Designing an antibody Fv against a clostridial MerR family regulator

A binder for this site has to cover nonpolar side chains on a helix while accommodating nearby charges of both signs and the polar backbone of a loop. Any polar group that it shields from water needs a new partner. The target is a MerR family transcriptional regulator from Clostridia, possibly just one domain of it.

Target sequence: MSVKNCPICGRIFEDGGVNEVCASCFIENENEIRKVKDYLYENPNNSIAEVSEATGISIRKLKRFLQNERLVSVEK

Starting Fv: VH: QVQLQESGPGLVKPSETLSLTCTVSGGSGAINNNFWGWIRQPPGKGLEWIGSIYYTGYPFYNPSLKSRVTISVDTSKNQFSLKMNSMTAADTAVYYCARSGTYYDDDTGNYHTDYFDYWGQGTLVTVSS VL: QSALTQPPSVSGAPGQRVAISCTGSSANIGAGNPVHWYQQLPRTAPKLLIYGNSRRPSGVPDRFSGSQSGTSASLVITGLQPEDEADYFCQSFDKSNDYFVFGTGTKVTVL

Here is the predicted structure of the unmutated complex.
Amino acid sequence: MSVKNCPICGRIFEDGGVNEVCASCFIENENEIRKVKDYLYENPNNSIAEVSEATGISIRKLKRFLQNERLVSVEK
Amino acid sequence: QVQLQESGPGLVKPSETLSLTCTVSGGSGAINNNFWGWIRQPPGKGLEWIGSIYYTGYPFYNPSLKSRVTISVDTSKNQFSLKMNSMTAADTAVYYCARSGTYYDDDTGNYHTDYFDYWGQGTLVTVSS
Amino acid sequence: QSALTQPPSVSGAPGQRVAISCTGSSANIGAGNPVHWYQQLPRTAPKLLIYGNSRRPSGVPDRFSGSQSGTSASLVITGLQPEDEADYFCQSFDKSNDYFVFGTGTKVTVL
């Protein structure tokens, strides 16, 4: 079994090489993504700064969600 | 509505592997966008979480069982499964599959997915020679 | 692993109030993780009774209520009915160990 630090919260967790983050942070990220998707459904074409202010989710996290293709792109 | 049904053998020999499948019904793609869990209950005793899996295949396990447990999901069949190696008499229990619910907490503005809103009927697994 | 602590049993006459405690730690309930409750009638699967500390799913009567404070939670049944005779389990998340933790269970007896 491999043991590593969660890159988000720093806690040590056991992962067999599949999980990139601890369970707590994975669950929290999925819920934050749901919150952002709900906001964007009602408020399309908002800037990342507007989304951050409205949801309370940091710009850094939002950029990571975009980079991982978890959010709908506003560019065409 | 969402319905869950466990299937698999009710009798397992000591040292062998338990293999259970949970079939999720209640509409096309019923397994999508959810966490799915396995929980067990020895006869007359309490509930123990075994592990869960997100529909994309990202698993989480009870640390005390992790060395012998594998959970997997097949979204095309609306199924997720449990394999538990090296079964002993202490593993005799009713095994439940369950869906993790999600709710919005308007006080904090956050979603939570840390409870089980739908359960299968359970299947008794006896470990005996 | 440690479980959330519940009394093994409580009892009451029909119409009375009973309360079930659920005691955790700073790693679970005390970390702000919500507490959920399940009712298990004899020879059946558990059923969600309360989620998010105090929320009732559709179909659960308002005589069931939940609350949370500090490292503990409570389920209260008012107007106790014979059909409330069951086992009750609390459940939360343990942040220190990243797992879902159930309570030890409480048998409610209706006298």

All structures and outcomes here are computed, so each statement about binding is a model's prediction and not a measurement. Residues are numbered sequentially along each chain, without an antibody numbering scheme. Binder residues are marked VH or VL, and unmarked residues belong to the target. Each round alters the current lead, which at first is the starting Fv.

Round 1. With VH Y104R and VH H112S, both in CDR-H3, the Fv is more likely to bind, by the model. VH Tyr104 has no steady contact, whereas arginine forms a salt bridge with Asp38. VH residue 112 only grazes Asn31 before and after, and contacts shift around VH Tyr58. The new charge pair is the plausible source of the gain, though neither substitution is tested alone. Both pass into the current lead.

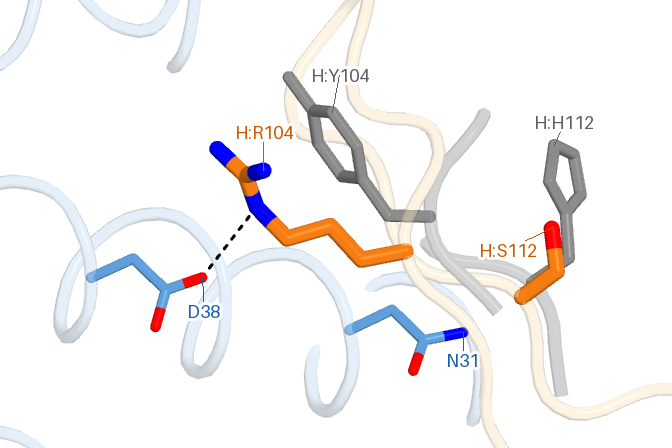
VH Y104R and VH H112S near Asn31 and Asp38, with old side chains in gray, new ones in orange and target residues in blue. These views use one predicted model apiece and draw its polar contacts as dashes; the text follows the consensus of the predictions, so the two can differ.

Round 2. Pairing VH F35V in CDR-H1 with VH T113G in CDR-H3 makes predicted binding much less likely. In the lead, VH Phe35 rests against Phe26 and Ile27, and VH Thr113 hydrogen-bonds to Asn31. Valine has less nonpolar surface and glycine has no hydroxyl, so either loss could matter. The model cannot place the variant reliably, and the lead stands.

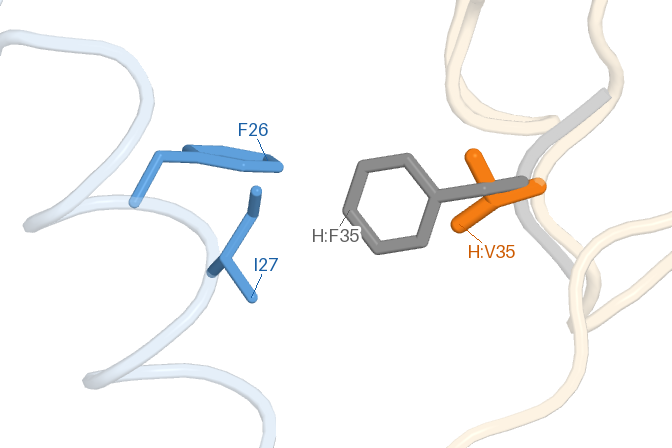
VH F35V near Phe26 and Ile27, superimposed on the lead's pose.

Round 3. VH Y58T, in CDR-H2, is less likely to bind, by the model, and is set aside. The tyrosine lies against Asn19, Ala23 and Phe26 and hydrogen-bonds to the backbone of Val21, Cys22 and Ala23. Threonine keeps only the Phe26 contact. It too has a hydroxyl, but apparently on too short a side chain to reach that backbone.

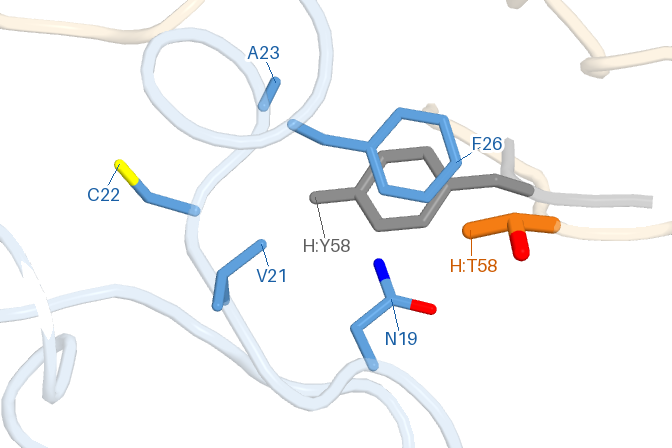
VH Y58T with Asn19, Val21, Cys22, Ala23 and Phe26.

Round 4. At the same position, VH Y58E lowers the modelled likelihood of binding and is dropped. No dependable pose emerges. Glutamate is longer than threonine, but it lacks a ring to lay against Phe26 and cannot donate a hydrogen bond when charged. Length alone is probably not enough here.

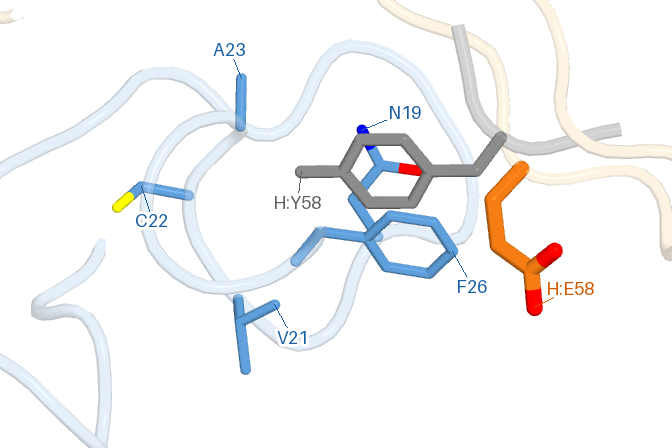
VH Y58E with Asn19, Val21, Cys22, Ala23 and Phe26.

Round 5. The model finds VH R104G with VL D98V far less likely to bind. The pair removes the salt bridge from VH Arg104 to Asp38 and that from VL Asp98, in CDR-L3, to Arg11. The aspartate also touches Ala23 and hydrogen-bonds to the side chain and backbone of Ser24. Losing charge pairs in both chains could explain why the placement becomes uncertain, but their shares cannot be separated. Neither substitution is kept.

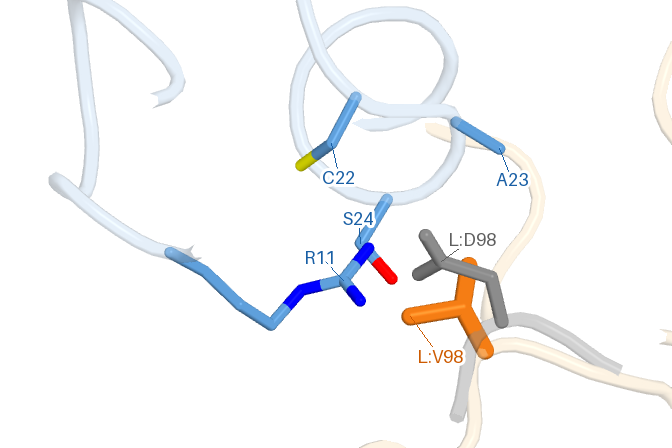
VL D98V near Arg11, Cys22, Ala23 and Ser24, overlaid on the lead's pose.

Round 6. VL D98E leaves the Fv less likely to bind, by the model. Glutamate preserves the Arg11 salt bridge and the Ser24 hydrogen bonds, but lies against Arg11, Cys22 and Ser24 in place of Ala23. Meanwhile VH Tyr58 loses its hold on Cys22 and Ala23. The extra methylene may disturb the local fit even though the charge is conserved. Aspartate stays.

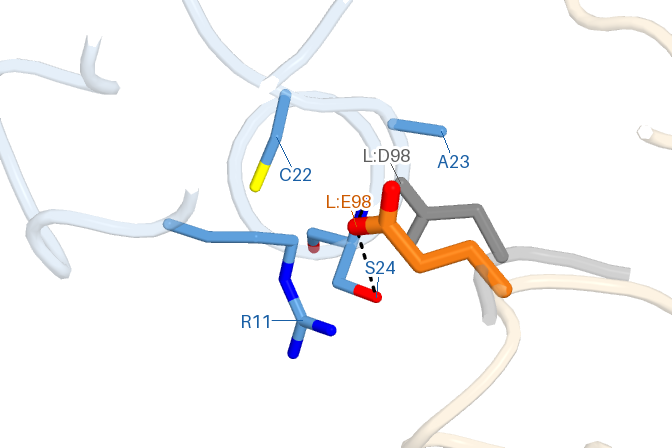
VL D98E with Arg11, Cys22, Ala23 and Ser24.

Round 7. VH Y54P in CDR-H2, together with VL S96L in CDR-L3, sharply reduces the predicted chance of binding. In the lead, VH Tyr54 covers Phe26 and Glu30 and hydrogen-bonds to the latter, while VL Ser96 only brushes Arg11. Proline removes the aromatic ring and hydroxyl and constrains the backbone, making it the likelier cause, although the variant yields no trustworthy pose to check. The lead is unchanged.

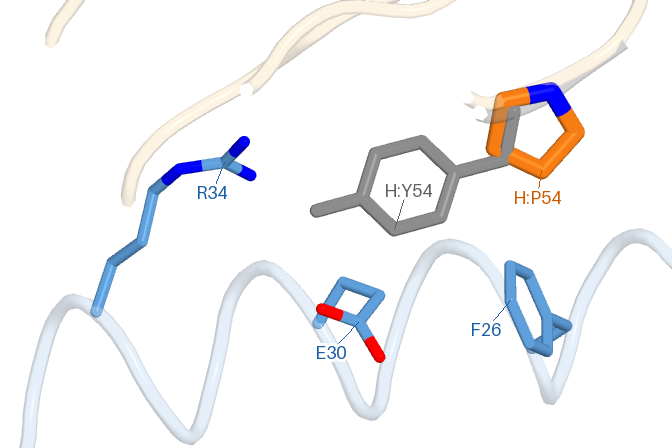
VH Y54P near Phe26, Glu30 and Arg34, set onto the lead's pose.

Round 8. A design carrying VH Y111P and VH S112R is much less likely to bind, by the model, and is discarded. VH Tyr111 normally lies along Asn31, Arg34, Lys35 and Asp38, hydrogen-bonding to Asp38 and, through its backbone, to Asn31. Proline cannot cover that stretch of helix and has no backbone NH. Arginine also adds bulk where VH Ser112 scarcely meets Asn31. With no reliable pose, both explanations remain inferences.

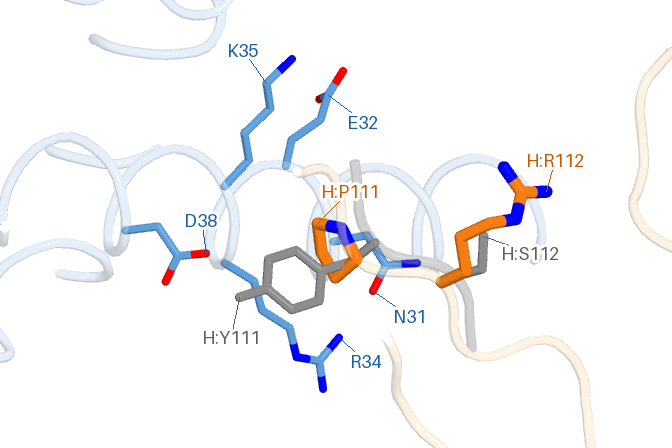
VH Y111P and VH S112R near Asn31, Glu32, Arg34, Lys35 and Asp38, superimposed on the lead's pose.

Round 9. Predicted binding becomes less likely with VH N33L, in CDR-H1, and VH Y54A. Leucine, like the asparagine before it, hardly touches Arg34. Alanine still meets Phe26 but gives up Glu30. VH Phe35 and VH Tyr55 pick up contacts with that glutamate, while hydrogen bonds to Asn19, Cys22 and Asn31 disappear elsewhere. The neighbors seem unable to make up for the tyrosine, and the pair is not adopted.

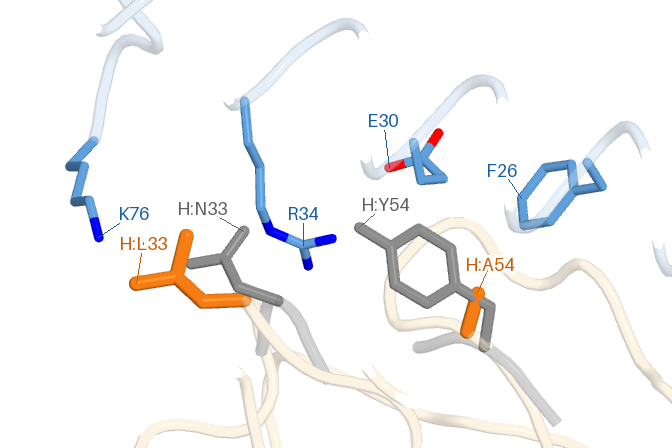
VH Y54A and VH N33L with Phe26, Glu30, Arg34 and Lys76.

Round 10. Combining VH N33W with VL F93E, in CDR-L3, gives a design that is far less likely to bind, by the model. The original residues are peripheral, with VH Asn33 skimming Arg34 and VL Phe93 skimming Ser24 and Ile27. Such light contacts do not explain the result, and the variant's placement is uncertain. Added bulk, or a charge near nonpolar Ile27, may be responsible. The lead is retained.

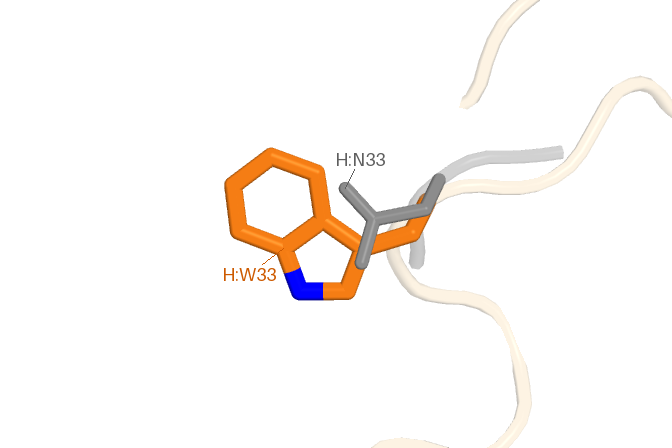
VH N33W overlaid on the lead's pose, with no target residue near enough to draw.

Round 11. VH Y54F with VL F93L is predicted to be less likely to bind, so neither goes forward. Phenylalanine keeps the packing against Phe26 and Glu30 but cannot hydrogen-bond to the carboxylate. Leucine only grazes Ser24 and no longer reaches Ile27, and VH Tyr58 lets go of Cys22 and Ala23. The result fits a role for the VH Tyr54 hydroxyl without isolating it.

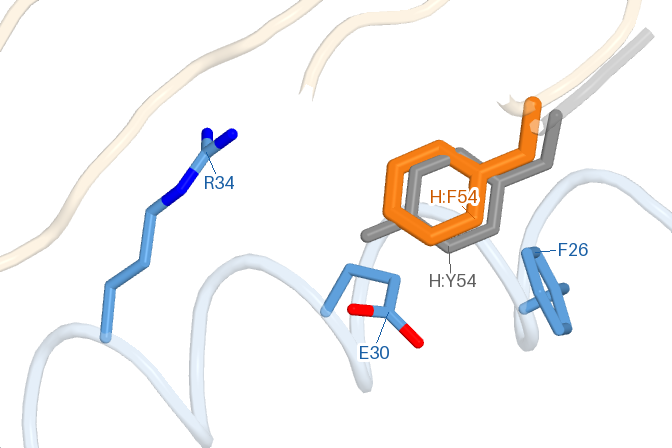
VH Y54F with Phe26, Glu30 and Arg34.

Round 12. With VH D105S and VH N110D in CDR-H3, the modelled likelihood of binding falls steeply. In the lead, VH Asp105 has no lasting target contact and VH Asn110 hydrogen-bonds to Lys35. An aspartate ought to suit that lysine, so these contacts offer no explanation, and the model settles on no clear pose. A change in loop shape is one possibility. The pair is set aside.

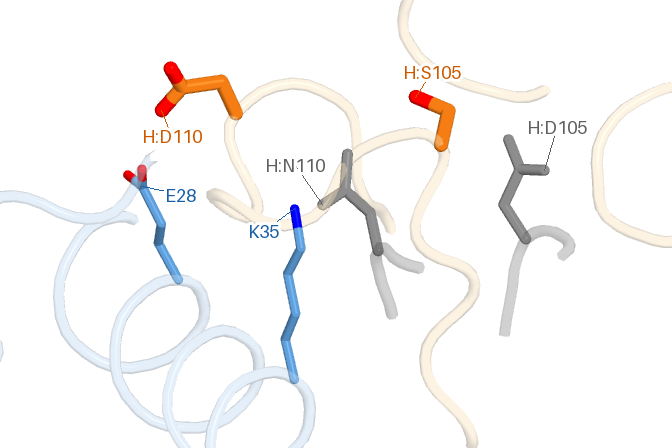
VH N110D and VH D105S near Glu28 and Lys35, set onto the lead's pose.

Round 13. VL D98N is less likely to bind, by the model, and does not replace the lead. Asparagine is nearly the size of aspartate and can still form hydrogen bonds, but it cannot make a salt bridge with Arg11. Although the pose is unreliable, this close comparison suggests that the negative charge itself matters.

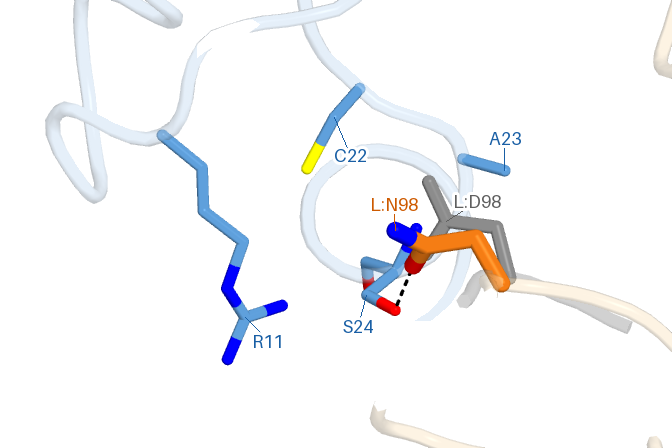
VL D98N with Arg11, Cys22, Ala23 and Ser24.

Round 14. The model rates VL D98I less likely to bind than the current lead, which stays. Isoleucine sits against Ala23 and Ser24 but forms neither the Arg11 salt bridge nor the Ser24 hydrogen bonds. VH also loses hydrogen bonds to Asn19, Cys22 and Asn31. Nonpolar contact appears to be a poor exchange for a short carboxylate here.

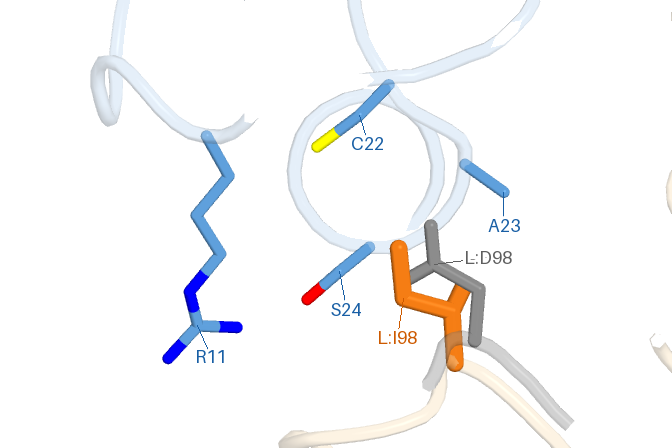
VL D98I with Arg11, Cys22, Ala23 and Ser24.

Round 15. VH N33D together with VH N110D raises the predicted likelihood of binding, and both join the lead. VH residue 33 goes from grazing Arg34 to hydrogen-bonding with it through its own backbone. At VH residue 110, the hydrogen bond to Lys35 becomes a salt bridge. VH Tyr54 also gains a hydrogen bond to Arg34, although VH Tyr58 releases Cys22 and Ala23. Negative charge plausibly complements this basic patch. VH N110D was also present in round 12, so that loss probably involved VH D105S, alone or in combination.

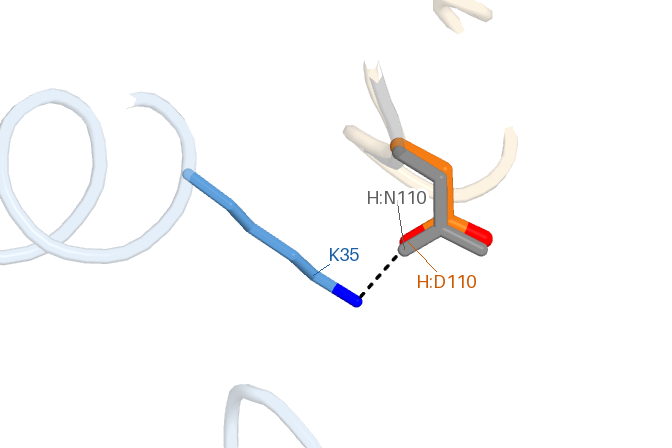
VH N110D with Lys35.

Round 16. VH T113L makes the Fv much less likely to bind, by the model, and threonine is kept. Leucine trades the Asn31 hydrogen bond for packing against Arg34, and VL Phe93 draws away from Ser24. This single substitution suggests that the position needs a small polar partner for Asn31, which glycine also failed to supply in round 2.

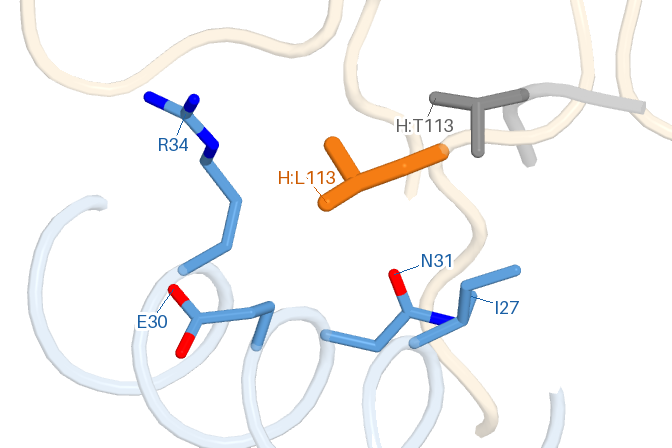
VH T113L with Ile27, Glu30, Asn31 and Arg34.

Round 17. Binding is predicted to be far less likely with VH Y58D and VH T108P. In the current lead, VH Tyr58 contacts Asn19 and Phe26 and hydrogen-bonds to the Val21 backbone, while the backbone of VH Thr108, in CDR-H3, hydrogen-bonds to Lys35. Aspartate lacks the ring and reach of tyrosine, and proline may reshape the loop. The variant cannot be placed with confidence, and neither substitution is retained.

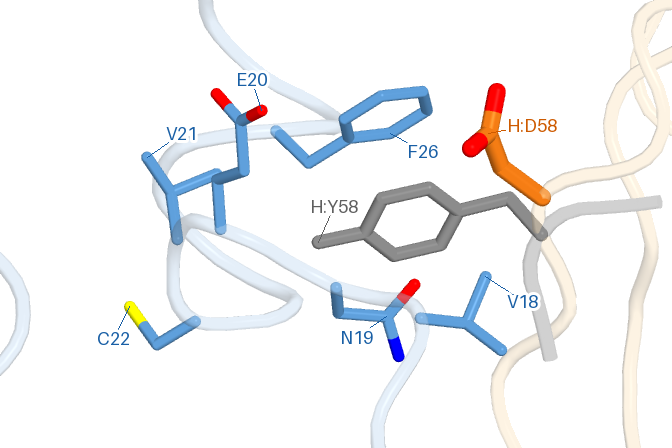
VH Y58D near Val18, Asn19, Glu20, Val21, Cys22 and Phe26, overlaid on the lead's pose.

Round 18. VH P59S, in CDR-H2, is more likely to bind, by the model, and becomes the current lead. Serine keeps the backbone hydrogen bond that proline makes to Asn19. The difference appears next door, where VH Tyr58 regains its packing on Ala23 and its hydrogen bonds to the Cys22 and Ala23 backbone, though VL Phe93 loses its packing on Ser24 and Ile27. A more flexible backbone may let the tyrosine settle against the target.

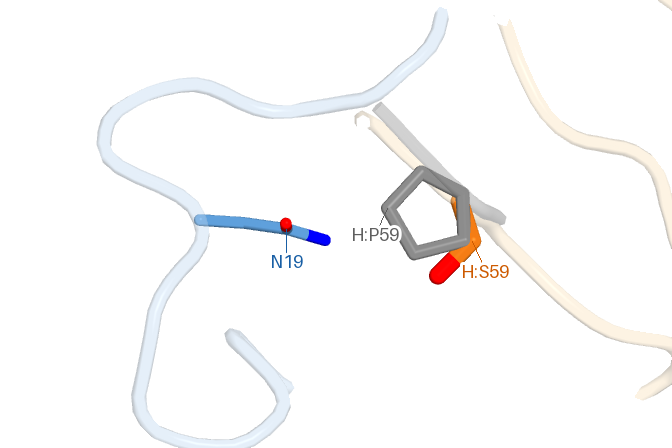
VH P59S with Asn19.

The best design overall carries VH N33D, P59S, Y104R, N110D and H112S, with VL unchanged. By the model it is far more likely to bind than the starting Fv, although confidence in its interface is only moderate.

Final Fv: VH: QVQLQESGPGLVKPSETLSLTCTVSGGSGAINDNFWGWIRQPPGKGLEWIGSIYYTGYSFYNPSLKSRVTISVDTSKNQFSLKMNSMTAADTAVYYCARSGTYRDDDTGDYSTDYFDYWGQGTLVTVSS VL: QSALTQPPSVSGAPGQRVAISCTGSSANIGAGNPVHWYQQLPRTAPKLLIYGNSRRPSGVPDRFSGSQSGTSASLVITGLQPEDEADYFCQSFDKSNDYFVFGTGTKVTVL

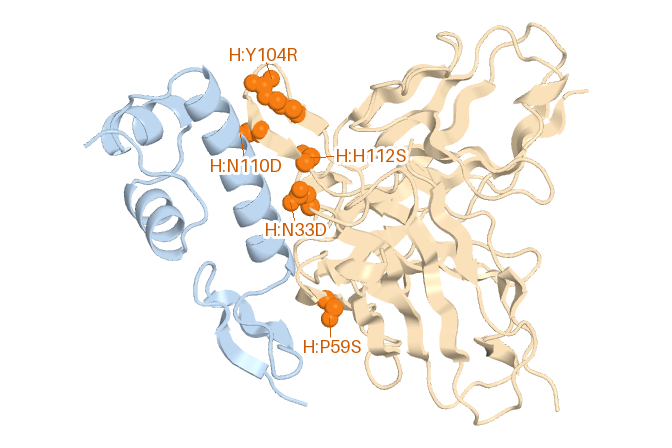
The final complex, with the target in pale blue, the binder in pale orange and side chains that differ from the start as orange spheres.

For this target, the predictions favor aromatic side chains around Phe26 and Ile27, supplied by VH Phe35, VH Tyr54, VH Tyr58 and VH Phe60. The tyrosines also offer hydrogen bonds, VH Tyr54 to Glu30 and VH Tyr58 to the backbone from Val21 to Ala23, with serine preferred to proline at VH residue 59. Farther along the helix, VH Tyr111 spans Asn31 to Asp38, and small, polar VH Thr113 partners Asn31.

Around this core, the predictions favor locally matched charges: VH Arg104 for Asp38, VH Asp110 for Lys35, VH Asp33 near Arg34, and VL Asp98 for Arg11 and Ser24. The evidence is clearest for VL Asp98, VH Tyr58, VH Ser59 and VH Thr113, where substitutions were tested singly. The model disfavors lengthening or neutralizing VL Asp98, replacing VH Tyr58 with a small or acidic residue, and putting leucine at VH residue 113. Paired substitutions also argue, less directly, against shrinking the other interface aromatics, removing VH Asp105, or introducing proline where the loops meet the target.